# Exploring a minibinder for enamine/imine deaminase

The target was enamine/imine deaminase: MPVSRIKPVHSDDAPKAIGPYSQAVSAGDFTFVSGQIGMDPRTGNIVEGGIREQTAQVLNNLRAILVTAGLSTKDVVKAEVYLSDMNDFAVMNEVYAASFSGDTKPARAAVQVARLPRDVLVEISCIAYRGK

The starting minibinder: RLSPRASRAAYRRLRELAEEASERNRGSDEGRVRIFALSDDVFLVTYGKSGDYAILDAEEAEALLRALIAR

Modelled complex:
């Protein structure tokens, strides 16, 4: 019998969880990563700049969490992108594409939402799969 | 192509160079230099006040950052 099938993941190189959630949770071969915003974990502030910088910081945070779980962006199978303004899609997508440049791209949804935490421009969550 | 360990070491070095480049911009209108790791092998450098940026591998990013320091 497995000892535990659900394990929390924590990285000091990504923003700390400040509420009733984990940065990520591994369940079997899947790792579910909480939505990341463009917060610099070293300062606790949203990175200066616009959608390009915020998307880059989001991806940096996602990567830090994945690496702590022994994974990489190549292991991501699903990404969900939340934008405050769909007009930011092209710039977001340029940075996003650089993160997921492998042979098989993650499944994805990208949607505009009414409001994001801290009034950020972008939030991204993802699911990674360890079995290859 | 970087292993995960090599990628982490490269990112730490690139961050140090970006901090140094930013210090060299102190007292000018150039703005901060930032680096972000987008994957194990791909980095975004932002520099200059007008939104200059480049998406680069580790070797290219180091070369750019050293050029910015040398000004």
């Amino acid at each position: 019998m497995p000892v535990s099938r659900i394990k929390p993941v924590h990285s000091d190189d990504a923003p700390k969880a400040i509420g009733p959630y984990s940065q990520a949770v591994s369940a079997g071969d899947f790792t579910f990563v909480s939505g990341q915003i463009g917060m610099d974990p070293r300062t606790g502030n949203i990175v200066e700049g616009g959608i390009r910088e915020q998307t880059a910081q989001v991806l940096n945070n996602l990567r830090a969490i994945l690496v702590t779980a022994g994974l990489s962006t190549k292991d991501v199978v699903k990404a969900e992108v939340y934008l405050s303004d769909m007009n930011d899609f092209a710039v977001m997508n340029e940075v996003y594409a650089a993160s997921f440049s492998g042979d098989t791209k993650p499944a994805r949804a990208a949607v505009q939402v009414a409001r994001l935490p801290r009034d950020v421009l972008v939030e991204i969550s993802c699911i990674a799969y360890r079995g290859k | 192509r970087l292993s995960p360990r090599a990628s982490r070491a490269a990112y730490r070095r690139l961050r140090e160079l970006a901090e140094e480049a930013s210090e060299r911009n102190r007292g000018s209108d150039e703005g901060r230099v930032r680096i972000f790791a987008l994957s194990d092998d791909v980095f975004l450098v932002t520099y200059g006040k007008s939104g200059d940026y480049a998406i680069l591998d580790a070797e290219e990013a180091e070369a750019l950052l050293r050029a910015l320091i040398a000004r």

All structures and binding changes here are computational predictions, not experimental observations.

## Candidate 1

Versus the starting design, S to N at position 39 was predicted to bind about equally well. This binder loop residue kept its backbone hydrogen bond to the target's R63, while the longer side chain reached T73 and hydrogen-bonded to the backbone of A98 and S99. The extra contacts brought no clear benefit, so serine stayed.

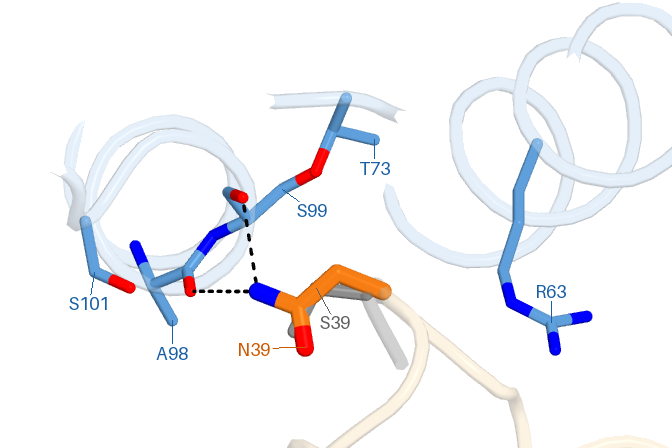
S to N at position 39 near target R63, T73, A98 and S99, with the old side chain gray, the new one orange and target residues blue. These views use one predicted model apiece and draw its polar contacts as dashes; some don't hold up in repeat predictions, and the text doesn't count them.

## Candidate 2

Introduced into the same loop, L to I at position 38 left predicted affinity essentially unchanged. Both isomers nestled against the target's A56, L59 and V95 and made a backbone hydrogen bond to S99, suggesting that either suited this hydrophobic patch. Leucine was retained.

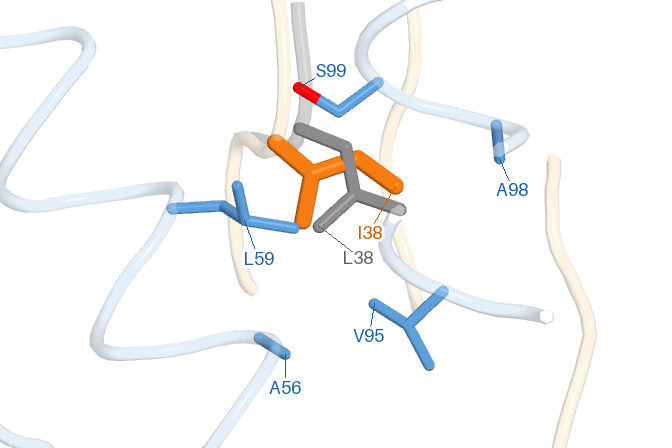
L to I at position 38, with target A56, L59, V95, A98 and S99.

## Candidate 3

With R to Q at both positions 8 and 34, predicted affinity rose. In the binder's first helix, R8 had only grazed the target, whereas Q8 hydrogen-bonded to its D13 and R63. On the first strand, position 34 traded a salt bridge with target E48 for a hydrogen bond to that residue's backbone.

Removing a positive charge near target R63 may have helped, though neither substitution was tested alone. The pair became the current lead.

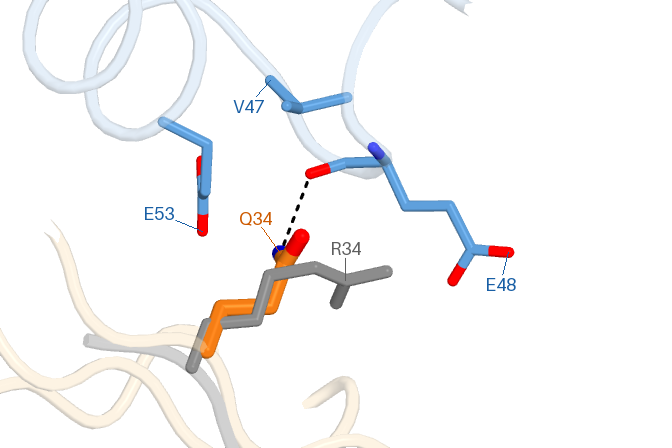
R to Q at position 34, with target V47, E48 and E53.

## Candidate 4

The bottom line on I to F at position 55 was improved predicted binding. From the binder's third strand, isoleucine had touched only the target's A98, but the broader ring also covered E94 and V95. Burying more of that helix surface probably explained the gain, and F55 joined the current lead.

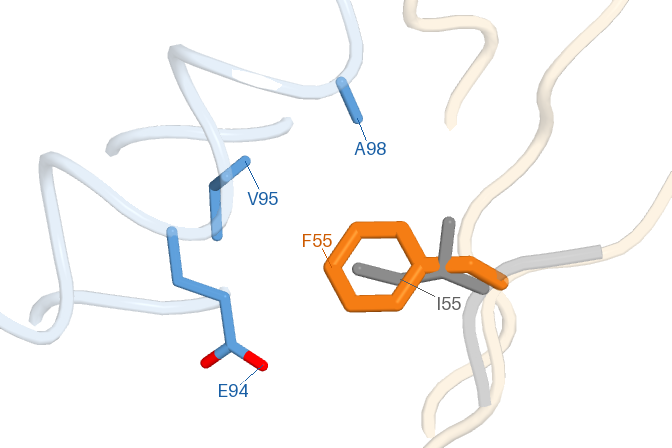
I to F at position 55, with target E94, V95 and A98.

## Candidate 5

Once T to S at position 46 was introduced, the modelled binder was neither clearly tighter nor weaker. This second-strand residue stayed against the target's E53 and added a hydrogen bond to it, while binder Y53 lost its packing with target E94. The effects may have cancelled, and threonine remained.

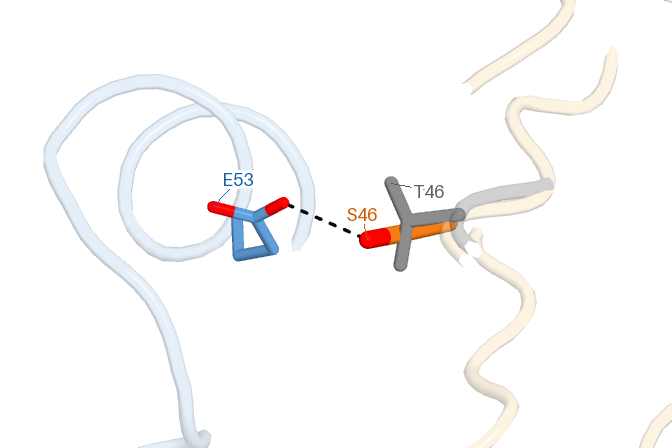
T to S at position 46, with target E53.

## Candidate 6

For F to N at position 36 with G to P at position 48, the prediction was better binding. On the binder's first strand, F36 had rested against target E53, A56 and Q57; the smaller N36 met A56 and N60. In a binder loop, glycine had made no lasting contact, while proline lay against target E48 and E53.

Proline may also have stiffened the loop, but the gain belonged to the pair. Both entered the current lead.

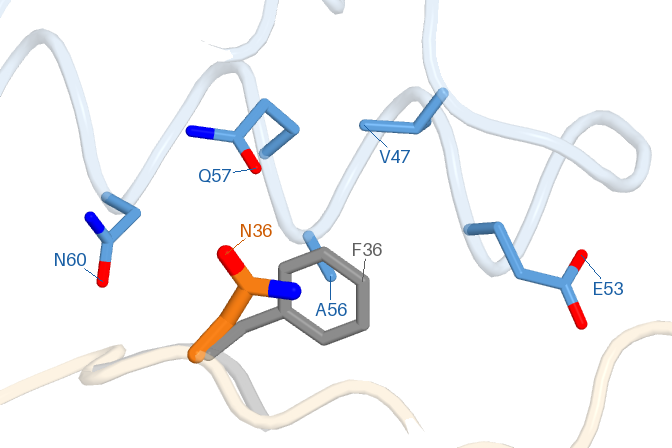
F to N at position 36, with target V47, E53, A56, Q57 and N60.

## Candidate 7

Versus the current lead, S to Y at position 7 with R to Q at position 15 was predicted to bind worse. Tyrosine leaned on the target's R63 but lost serine's hydrogen bond to it. Glutamine removed a like-charge encounter with target R42, yet gave up the salt bridge to D13, which also lost its bond to binder Q8. The polar losses along the first helix apparently outweighed any relief.

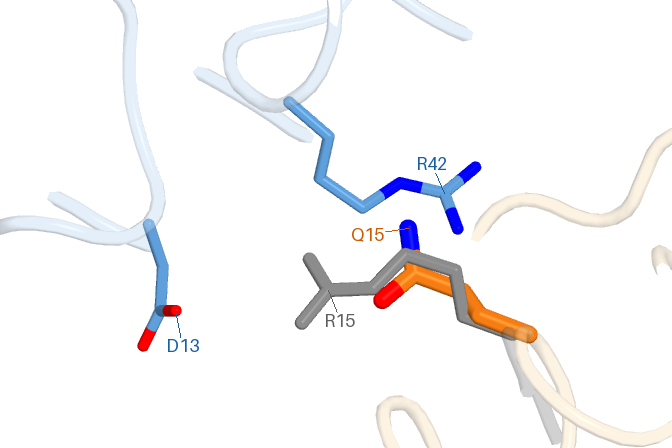
R to Q at position 15, with target D13 and R42.

## Candidate 8

Introduced together, L to I at position 38 and Y to W at position 53 severely compromised predicted affinity. The binder adopted a different pose. Its third-strand Y53 had lain against target R52 and E94, whereas W53 sat by L59, R63, T73 and S99. I38 kept only V95 from its hydrophobic patch.

Isoleucine had been tolerated earlier, making the bulky tryptophan the likelier cause, though that test used a different background.

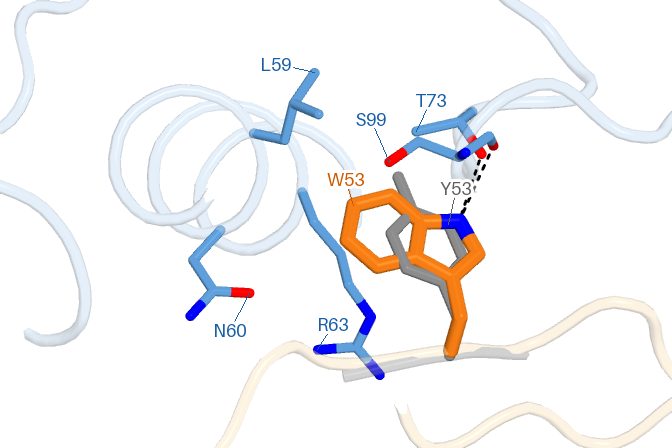
Y to W at position 53, with the old binder overlaid on the new pose and target L59, N60, R63, T73 and S99.

## Candidate 9

When R to E at position 5 and P to G at position 48 went into the binder, predicted affinity fell. R5 had only brushed the target's V67, and glutamate made no steady contact. Restoring glycine removed proline's contacts with target E48 and E53. That fit a useful role for proline, although the charge reversal could also have mattered.

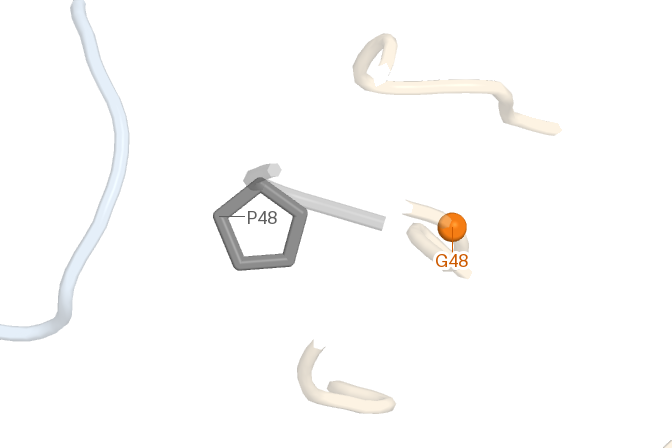
P to G at position 48, with the old binder overlaid on the new pose and no target residue close enough to draw.

## Candidate 10

For L to F at position 38, the bottom line was much poorer predicted binding. The ring still met the hydrophobic patch, but the residue's backbone hydrogen bond switched from target S99 to R63. Binder S39 and D40 both lost their bonds to R63, with D40 pairing with K74 instead. Phenylalanine seemed too bulky to leave the loop properly seated.

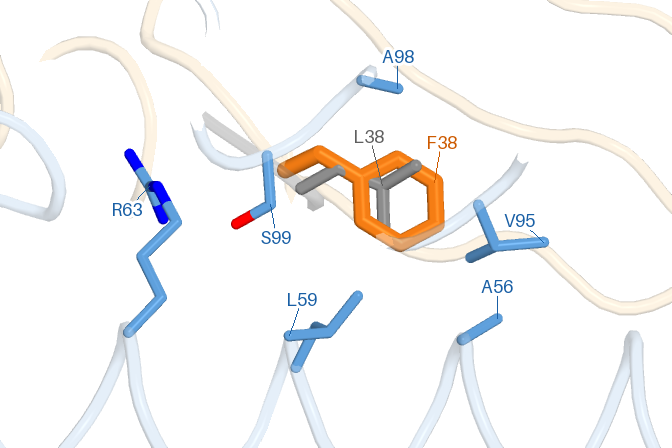
L to F at position 38, with target A56, L59, R63, V95, A98 and S99.

## Candidate 11

Once N to T at position 36 and F to L at position 55 were introduced, the modelled binder became far weaker. Threonine kept asparagine's contacts with target A56 and N60, but leucine touched only A98, as isoleucine had. The binder's first helix also lost bonds to target R63 and D13. Losing the ring was a plausible cause, though threonine could not be cleared.

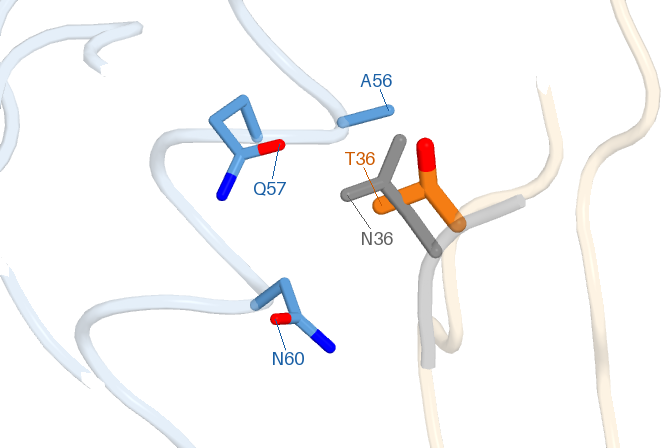
N to T at position 36, with target A56, Q57 and N60.

## Candidate 12

The computed call on A to M at position 37 was worse binding. This first-strand residue kept its backbone hydrogen bond to target N60, and the longer side chain pressed against R63. Binder P4, S7 and S39 all lost hydrogen bonds to that arginine, suggesting that methionine crowded it.

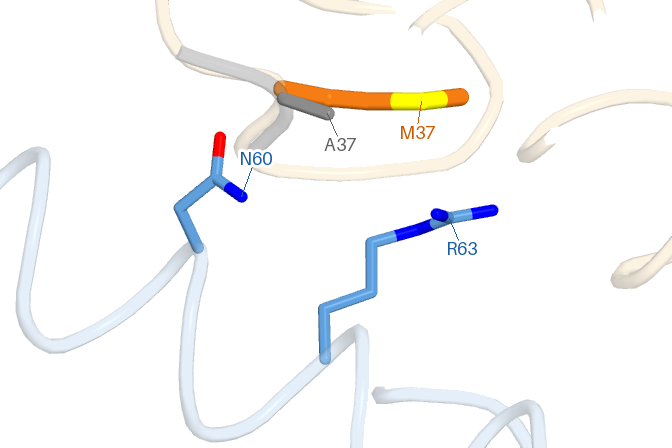
A to M at position 37, with target N60 and R63.

## Candidate 13

Versus the current lead, Q to L at position 8 was predicted to bind about as well. Leucine replaced hydrogen bonds to target D13 and R63 with packing against D13 and V67. Glutamine stayed, but its bonds looked replaceable, perhaps because shedding arginine's charge mattered more here.

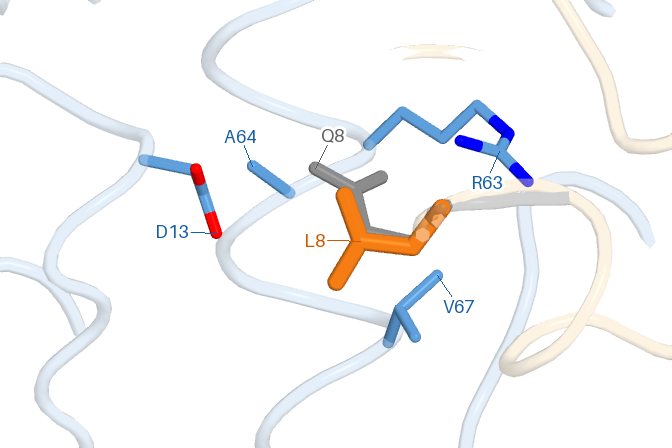
Q to L at position 8, with target D13, R63, A64 and V67.

## Candidate 14

Introduced alone, Y to Q at position 53 compromised predicted affinity. Glutamine hydrogen-bonded to target R52 and E94 but lost tyrosine's packing against E94, and the binder's neighbouring F55 lost contact with E94 and V95. The tyrosine ring probably supported this patch in a way hydrogen bonds could not.

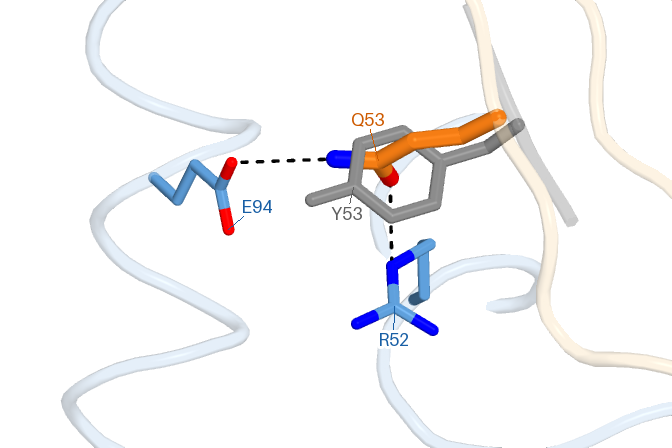
Y to Q at position 53, with target R52 and E94.

## Candidate 15

With R to K at position 5 and D to R at position 40, predicted affinity fell sharply. Lysine skimmed target V67 much as arginine had. In the binder's loop, however, R40 forfeited aspartate's salt bridge to target R63, and binder P4 and S39 lost their backbone bonds to it too. Placing a positive charge near target R63 and K74 was the likelier problem.

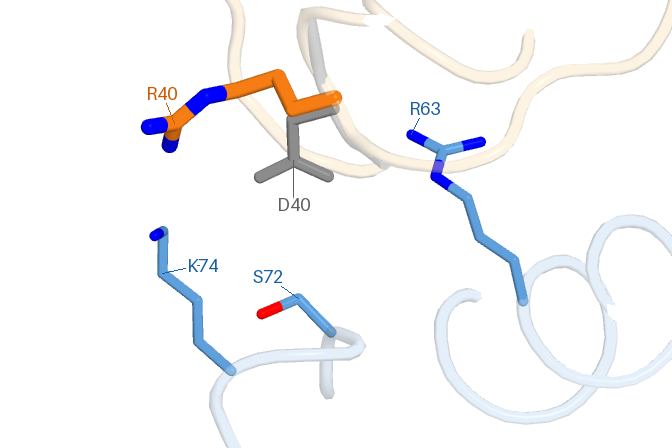
D to R at position 40, with target R63, S72 and K74.

## Candidate 16

The bottom line on N to D at position 36 was much poorer predicted binding. Asparagine had sat against target A56 and N60, but with aspartate the binder could not be placed reliably, leaving no contacts to interpret. One possibility was the cost of burying a charge there.

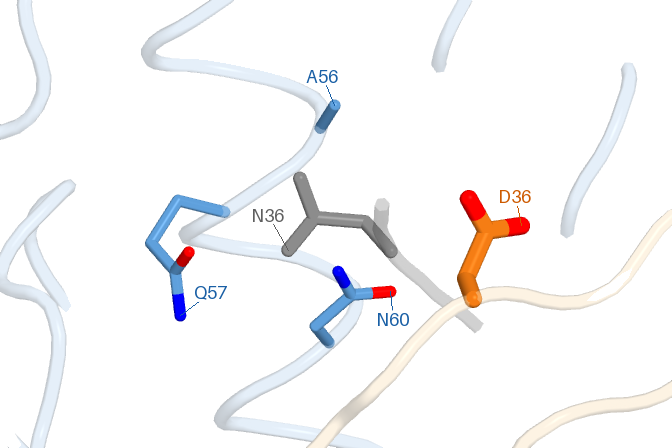
N to D at position 36, with target A56, Q57 and N60.

## The final design

Candidate 6 was the best overall, carrying R to Q at positions 8 and 34, F to N at 36, G to P at 48 and I to F at 55. It had a confidently modelled interface and was predicted to bind far better than the starting design.

Its sequence: RLSPRASQAAYRRLRELAEEASERNRGSDEGRVQINALSDDVFLVTYPKSGDYAFLDAEEAEALLRALIAR

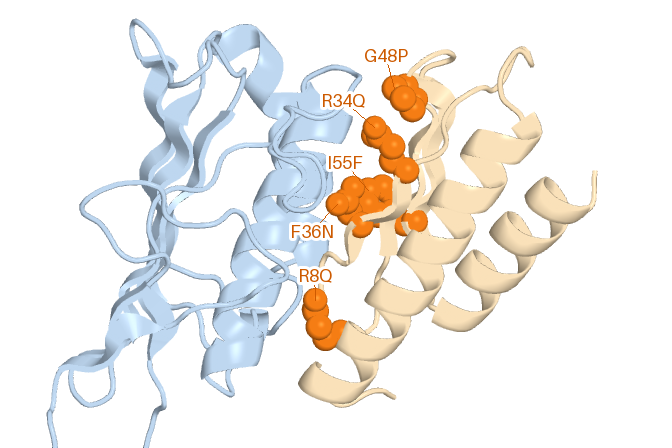
The final complex, with the target pale blue, the binder pale orange and side chains that differ from the start as orange spheres.

## What this target wants

The predictions favored an aliphatic side chain at binder position 38, in the patch formed by target A56, L59, V95 and A98. Beside it, they favored phenylalanine at 55 over target E94, V95 and A98, and tyrosine at 53 against R52 and E94.

Around target R63, they favored a small residue at binder position 37, aspartate at 40, and hydrogen bonds from S7 and the backbones of P4 and S39. Neutral N36, Q34, P48 and an uncharged residue at 8 also fared well, as did keeping R15 paired with target D13, though much of that evidence came from paired substitutions.

The predictions argued against extra bulk at 37 or 38, aspartate at 36, glutamine at 53 and, less directly, tryptophan at 53 or a positive charge at 40. New contacts tended not to pay when they disrupted the bonds around target R63.